# Design review: a minibinder for UPF0235 protein E6G27_06585

The target is UPF0235 protein E6G27_06585, from Actinomycetota. Its site combines strands bearing basic side chains with loops rich in glycine, alanine and proline.

Target sequence: MVEDLFEIQPPATGSDGEEAIVLRVHVQPGAGRTAVSGRYGDALKVRVAAPPEGGRANAASRAFLAELMGVKQAQVELTSGESSRSKRFRITGVEPDDARRILDGAVAEATGGGRPGGPPGRPRGAH

Starting binder, 70 residues with three helices: MSEDEWEDLLAFVGYLLFKEYRDNGELPEGIDASDNKDYGAFIRRNRAEIEYLAEKDFDYYMEEYDRKYQ

The two are predicted to dock like this:
């Protein structure tokens, strides 16, 4: 059974219809492009091309998630995990069903898509 | 070593290479040290060198990785 990667957060009282999701993210450093790398339990696993310095990974993660969801960066807010690999981001401007489709697609592409090009130069042999 | 563990090592080696270039004032023209897109571009541009270093000096970098994250 596949758990959702986010919780749905209903609009605050008096909000102009602004529903949000709270996405759970597990962030790791990466040596390639910033991208979804799969799932980590109930969290989206993301490898981030940013140095492990002074919130740089947080900024890169926010920018990536905004691009992934098709929203502006101002619509993506880090709400927990500033100093942890386990982070939560509040995202507005995306319907939960659309977010689920986007996330499921990204995870499927990262874990089951075309042939994995095993990294050249991996020490001690084969894939 | 798993692909996940190998990527972790490459990310570490890439960061050390970036730091060396930055600290020596040798970052290529057009790479702003404070810009994450430029950091990513630096890492991708140098991926082959990063892999070479990780392979050639594997024991050294594994020891440095363990020292940092232990």
């Amino acid at each position: 059974m596949v758990e959702d990667l986010f919780e749905i957060q209903p609009p605050a009282t008096g909000s102009d219809g602004e529903e949000a999701i709270v996405l759970r993210v597990h962030v790791q450093p990466g040596a390639g492009r910033t991208a979804v790398s799969g799932r980590y339990g109930d969290a989206l696993k993301v490898r981030v091309a940013a140095p492990p310095e002074g919130g740089r990974a947080n900024a890169a993660s926010r920018a990536f998630l905004a691009e992934l969801m098709g929203v502006k960066q101002a619509q993506v807010e880090l709400t927990s995990g500033e100093s942890s690999r386990s982070k939560r981001f509040r995202i507005t401007g995306v319907e939960p069903d659309d977010a689920r489709r986007i996330l499921d697609g990204a995870v499927a592409e990262a874990t089951g898509g075309g042939r994995p090009g095993g990294p050249p130069g991996r020490p001690r042999g084969a894939h | 070593m798993s692909e996940d563990e190998w990527e972790d090592l490459l990310a570490f080696v890439g960061y050390l290479l970036f730091k060396e270039y930055r600290d020596n004032g040798e970052l290529p023209e057009g790479i702003d040290a404070s810009d994450n897109k430029d950091y990513g571009a630096f890492i991708r541009r140098n991926r082959a060198e990063i892999e070479y270093l990780a392979e050639k000096d594997f024991d050294y970098y594994m020891e440095e990785y363990d020292r940092k994250y232990q």

All structures and outcomes here are computed, so they describe predicted binding and nothing measured. Changes always refer to the binder, and each mutant is built on and compared with the current lead, initially the starting design.

## 1. N36Q+E51F

Binder Asn36, in helix 2, hydrogen-bonds to the backbone and side chain of target Arg56, while Glu51 in the same helix has no steady partner. The mutant comes out far behind in the prediction, with no reliable placement. Glutamine may be too long to keep those bonds, though either change could be responsible.

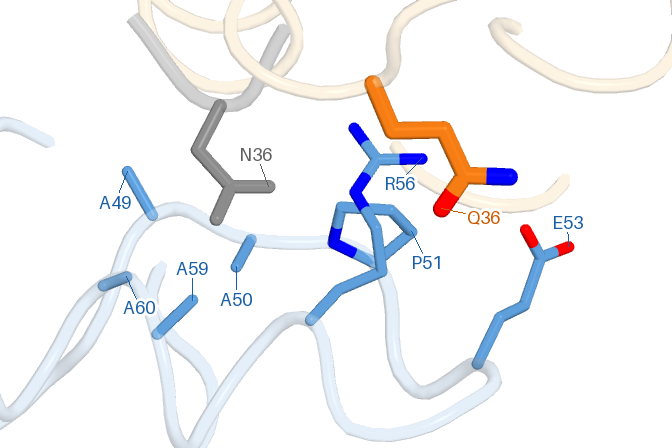
N36Q overlaid on the lead's pose near target Ala50 and Arg56, with the old side chain gray, the new one orange and target residues blue. These views use one predicted model apiece and draw its polar contacts as dashes; only those that persist from model to model count as bonds in the text.

## 2. R22K+Y39G

Binder Arg22 in helix 1 forms a salt bridge with target Glu53, and binder Tyr39 in helix 2 lies against target Ala49, Ala50 and Pro51. The prediction puts this pair far behind, and the docking is uncertain. Lysine keeps the charge, whereas glycine removes a whole ring and can loosen a helix, making it the likelier cause.

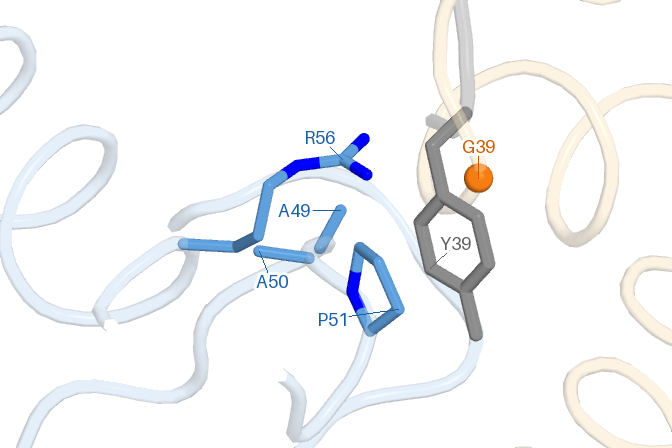
Y39G overlaid on the lead's pose, beside target Ala49, Ala50 and Pro51.

## 3. E3W+D35Q

Early in helix 1, binder Glu3 rests on target Pro119, while Asp35 in the binder's loop grazes target Arg56. This mutant also falls far behind. It has no dependable pose, and the modest original contacts do not explain so large a loss.

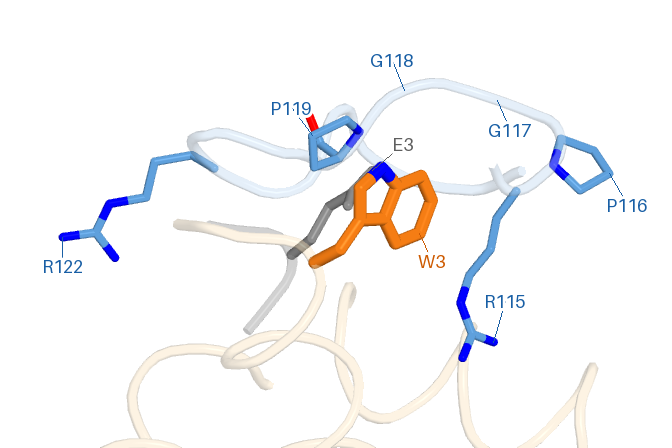
E3W near target Pro116, Pro119 and Arg122.

## 4. A11L+I43V

Binder Ala11 in helix 1 sits against target Pro29 and Gly30, and binder Ile43 in helix 2 meets target Ala31. The result is far behind the current lead, without a settled binding mode. Leucine may crowd the target backbone, or the shorter valine may give up useful packing.

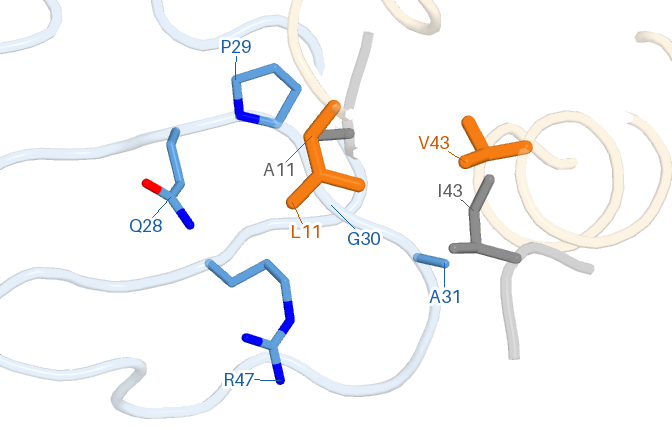
A11L+I43V around target Pro29, Gly30 and Ala31.

## 5. D35N+Y65W

Binder Asp35 only brushes target Arg56, and binder Tyr65 in helix 3 has no steady contact. This mutant comes out ahead in the prediction and becomes the current lead.

Both new residues touch lightly, Asn35 on target Arg56 and Trp65 on target Gln28 and Arg85. Elsewhere, binder Asp8 gains packing with target Gln28 and a salt bridge to target Lys45, and binder Asn36 reaches target Ala50. Some contacts with target Pro29, Ala31 and Pro123 are lost. The gain may reflect this wider adjustment and cannot be assigned to either change.

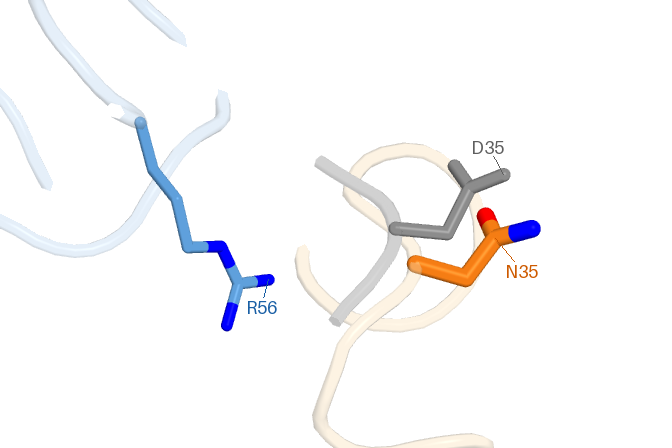
D35N beside target Arg56.

## 6. D4N+E55T

Binder Asp4 in helix 1 forms salt bridges with target Lys45 and Arg47, plus a backbone hydrogen bond with the latter. Binder Glu55 in helix 2 leans on target Arg122. The pair lands far behind and cannot be placed with confidence. Removing a negative charge from between two basic residues is a plausible cause.

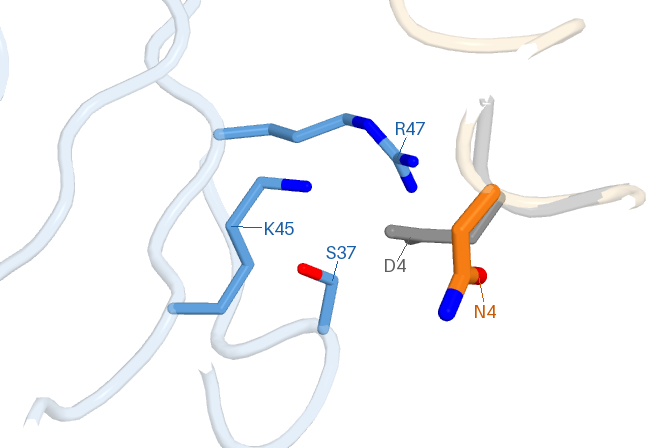
D4N overlaid on the lead's pose, near target Lys45 and Arg47.

## 7. A11D+K68F

Binder Ala11 now touches target Gln28 and Gly30, while binder Lys68 in helix 3 has no regular partner. The prediction places the mutant ahead, and both changes carry forward.

Asp11 keeps alanine's contacts, adds target Ala31 and forms a salt bridge with target Arg47. Phe68 settles against target Pro52. Binder Glu7 and Ile43 lose their packing on target Arg47 and Ala31, respectively. Either the charge pairing or the ring against proline could explain the gain.

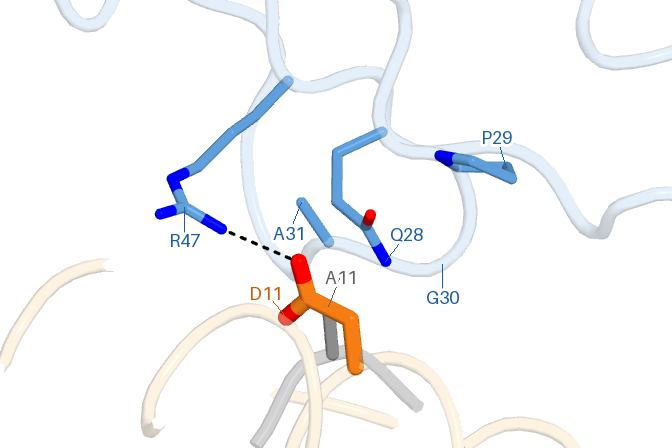
A11D among target Gln28, Gly30, Ala31 and Arg47.

## 8. D8E+Y69M

Binder Asp8 in helix 1 engages target Gln28 and pairs with target Lys45 and Arg47. Binder Tyr69 in helix 3 lies along target Arg85. The mutant trails far behind, with no trustworthy pose. Glutamate's extra length may upset the salt bridges despite its matching charge, or the lost aromatic ring may matter.

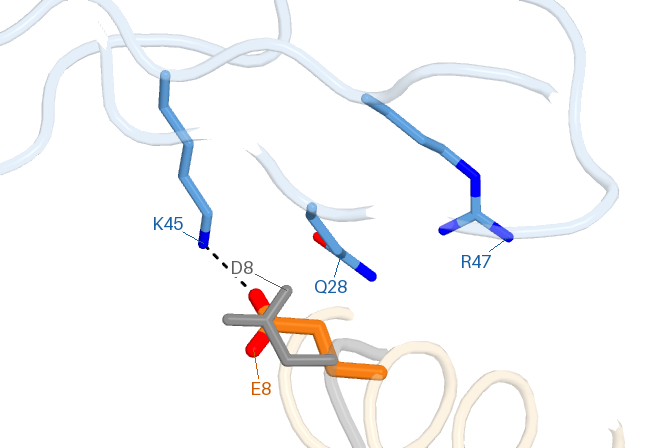
D8E facing target Gln28, Lys45 and Arg47.

## 9. F18W+W65Y

Binder Phe18 in helix 1 makes no steady contact, and binder Trp65 just reaches target Arg85. This combination comes out ahead and takes over as the current lead.

Trp18 meets target Pro51, the restored Tyr65 hydrogen-bonds to target Arg85, and binder Ile43 regains target Ala31. The larger ring at position 18 probably spans a gap that phenylalanine leaves open, although the new hydrogen bond may contribute too.

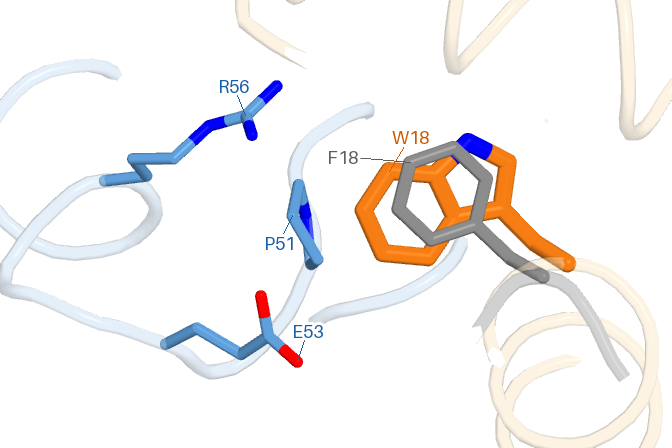
F18W near target Pro51, Glu53 and Arg56.

## 10. Y39I+F68Y

Binder Tyr39 covers target Gly30, Ala50 and Pro51, and binder Phe68 covers target Pro52. In the prediction the mutant drops far behind, its position unresolved. Branched isoleucine may be a poor substitute for a flat ring, and the added hydroxyl at position 68 may also carry a cost.

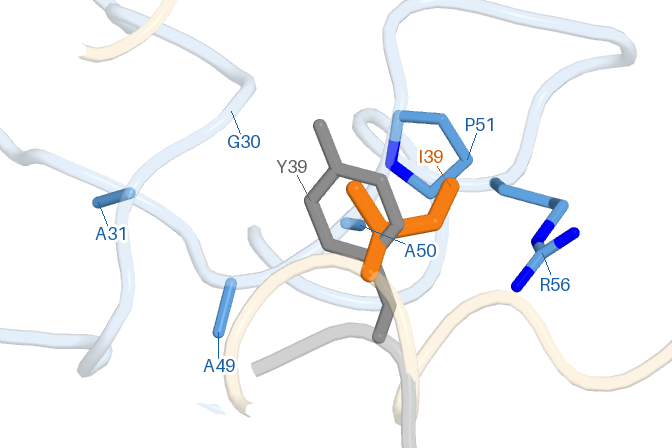
Y39I overlaid on the lead's pose, by target Gly30, Ala50 and Pro51.

## 11. W6Q+Y39L

Binder Trp6 in helix 1 skims target Arg124, while binder Tyr39 sits on target Gly30, Ala50 and Pro51. Again the outcome is far behind, with no convincing complex. Hydrophobicity alone seems insufficient at position 39, though losing Trp6 could also disturb the binder.

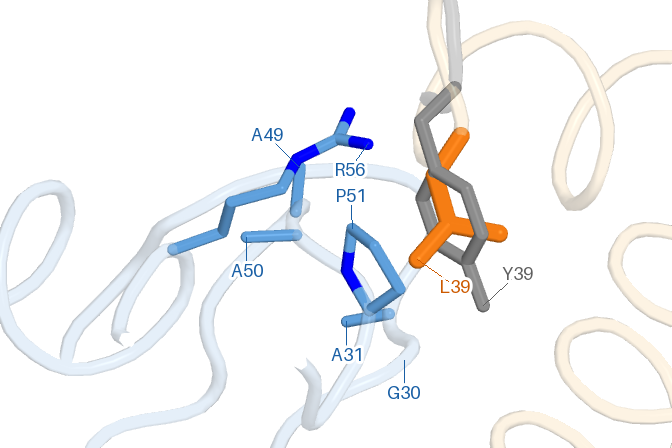
Y39L overlaid on the lead's pose, by target Gly30, Ala50 and Pro51.

## 12. W18Y+A33G

Binder Trp18 contacts target Pro51, and Ala33 in the binder's loop makes a backbone hydrogen bond to target Arg56. The mutant comes out far behind in the prediction.

Gly33 keeps that bond, but Tyr18 leaves the proline and only grazes target Glu53 and Arg56. Binder Trp6 picks up target Gly121, and binder Arg22 ends up near the like charge of target Arg56. Lost packing, repulsion and a more flexible loop may all contribute.

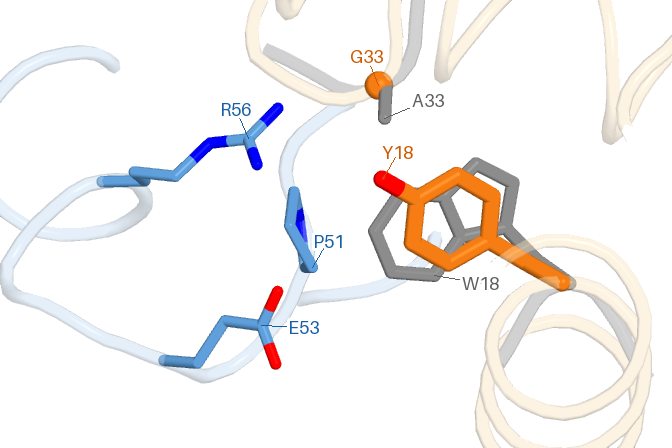
W18Y+A33G near target Pro51, Glu53 and Arg56.

## 13. D11A+S34A

Binder Asp11 touches target Gln28, Gly30 and Ala31 and pairs with target Arg47. Ser34 in the binder's loop lightly meets target Arg56. The prediction is about level, so the current lead stays.

Ala11 loses the salt bridge and the contact with target Ala31, while binder Glu7 returns to target Arg47. That bridge appears dispensable, which hints that Phe68 matters more in mutant 7.

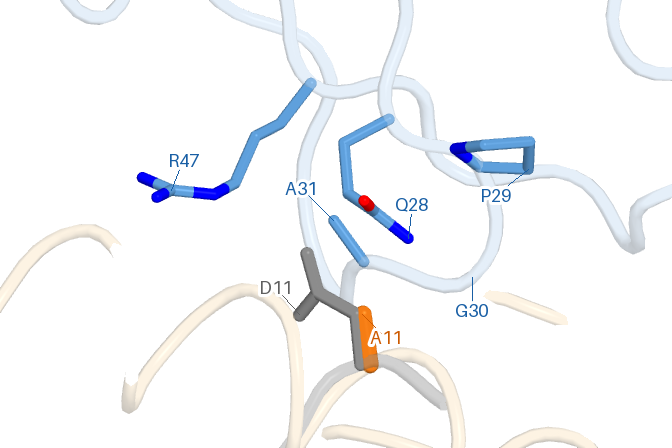
D11A beside target Gln28, Gly30 and Arg47.

## 14. E3L+E55Q

Binder Glu3 now skirts target Arg115, Pro116 and Gly118, and binder Glu55 has no steady partner. The mutant roughly ties with the current lead and is not kept. Leu3 rests on target Pro119 and Gln55 brushes target Pro123, suggesting that contact with this probably flexible tail adds little.

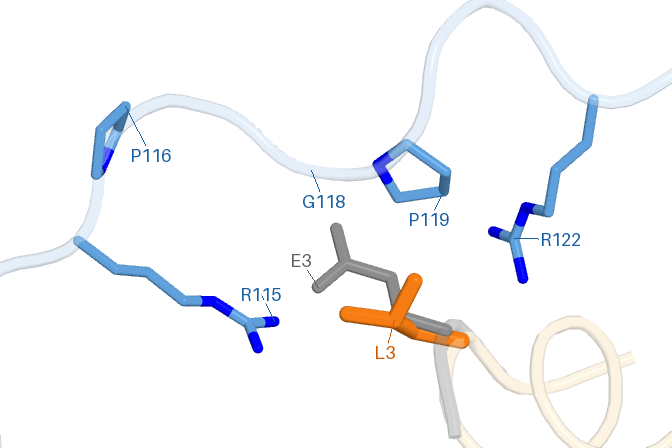
E3L near target Pro116, Gly118 and Pro119.

## 15. E3S+Y39I

Binder Glu3 has only glancing contact with the target's tail, whereas binder Tyr39 lies on target Gly30, Ala50 and Pro51. The pair finishes far behind, with no clear docking. Since position 3 appears to tolerate leucine, suspicion falls mainly on the loss of tyrosine.

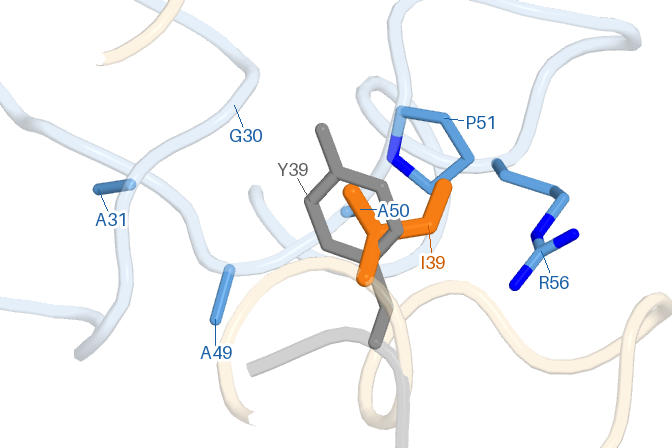
Y39I overlaid on the lead's pose, near target Gly30, Ala50 and Pro51.

## 16. G40Q+F68Y

Binder Gly40 in helix 2 sits just within reach of target Ala31, Gly32 and Ala49, and binder Phe68 rests on target Pro52. The prediction leaves this mutant far behind and its placement doubtful. Glutamine may not fit the space beside glycine, but its effect cannot be separated from that of F68Y.

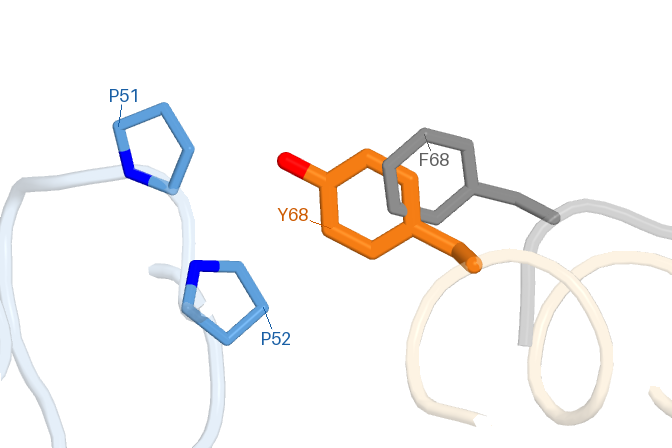
F68Y beside target Pro51 and Pro52.

## 17. S34V+F68Y

Binder Ser34 grazes target Arg56, while binder Phe68 meets target Pro52. This mutant, too, comes out far behind and lacks a reliable pose. All three mutants containing F68Y share that fate, which implicates the hydroxyl, although each carries another change.

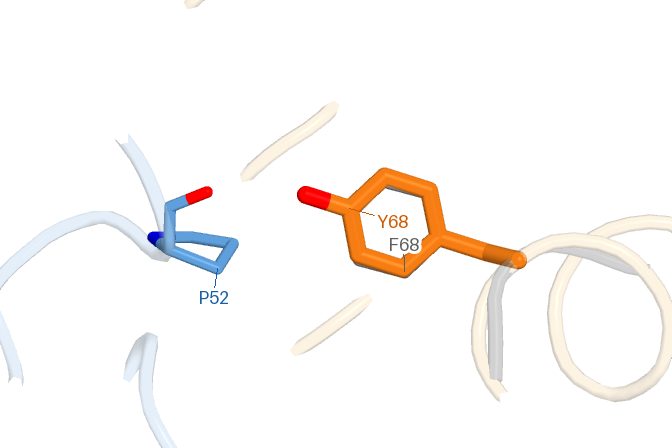
F68Y overlaid on the lead's pose, next to target Pro52.

## 18. E55R+F68R

Binder Glu55 has no lasting contact, and binder Phe68 lies against target Pro52. The mutant comes out behind in the prediction. Arg55 just reaches target Ala126, while Arg68 keeps the packing on target Pro52 and hydrogen-bonds to its backbone. That bond may not repay the lost ring, or added positive charge may suit this basic target poorly.

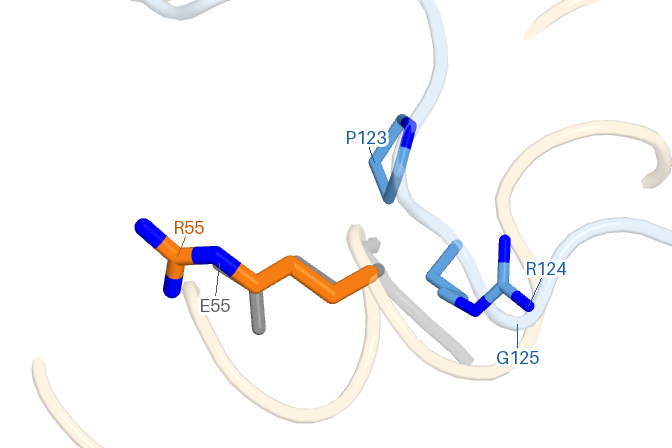
E55R near target Pro123, Arg124 and Gly125.

## The final design

The best design is mutant 9, which differs from the start by A11D+F18W+D35N+K68F. It comes out far ahead of the starting design in the prediction, with a confidently modelled interface.

Final sequence: MSEDEWEDLLDFVGYLLWKEYRDNGELPEGIDASNNKDYGAFIRRNRAEIEYLAEKDFDYYMEEYDRFYQ

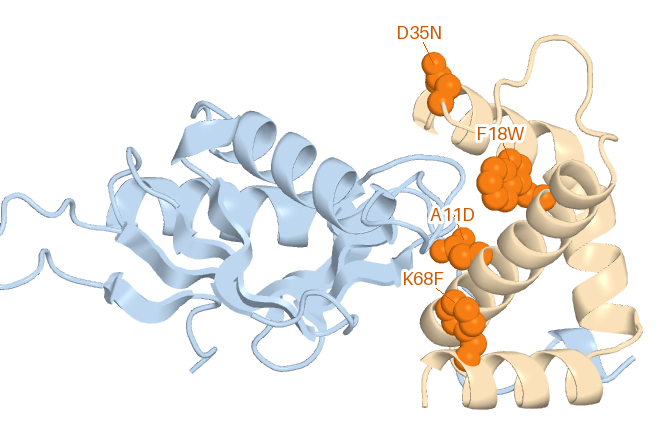
The final complex, with the target pale blue, the binder pale orange and side chains that differ from the start as orange spheres.

## What this target wants

Because every mutant pairs two changes, these preferences are inferences. The predictions favor short acidic side chains at binder positions 4 and 8, facing target Lys45 and Arg47. Position 11 appears to accept aspartate or alanine.

They also favor aromatic rings around target Pro51 and Pro52: tryptophan at binder position 18, tyrosine at 39 and phenylalanine at 68, alongside Tyr15, which is never varied. Polar contacts surround this patch, with binder Arg22 on target Glu53, binder Asn36 and the Ala33 backbone on target Arg56, and binder Tyr65 on target Arg85, where binder Tyr69 adds packing.

The predictions disfavor mutants that neutralize Asp4, lengthen Asp8 or Asn36, replace Tyr39 with glycine or an aliphatic residue, or put tyrosine or arginine at 68. Leucine at 11, glutamine at 40 and the pair E3W+D35Q also warrant caution, and extra contact with the target's tail brings no predicted gain.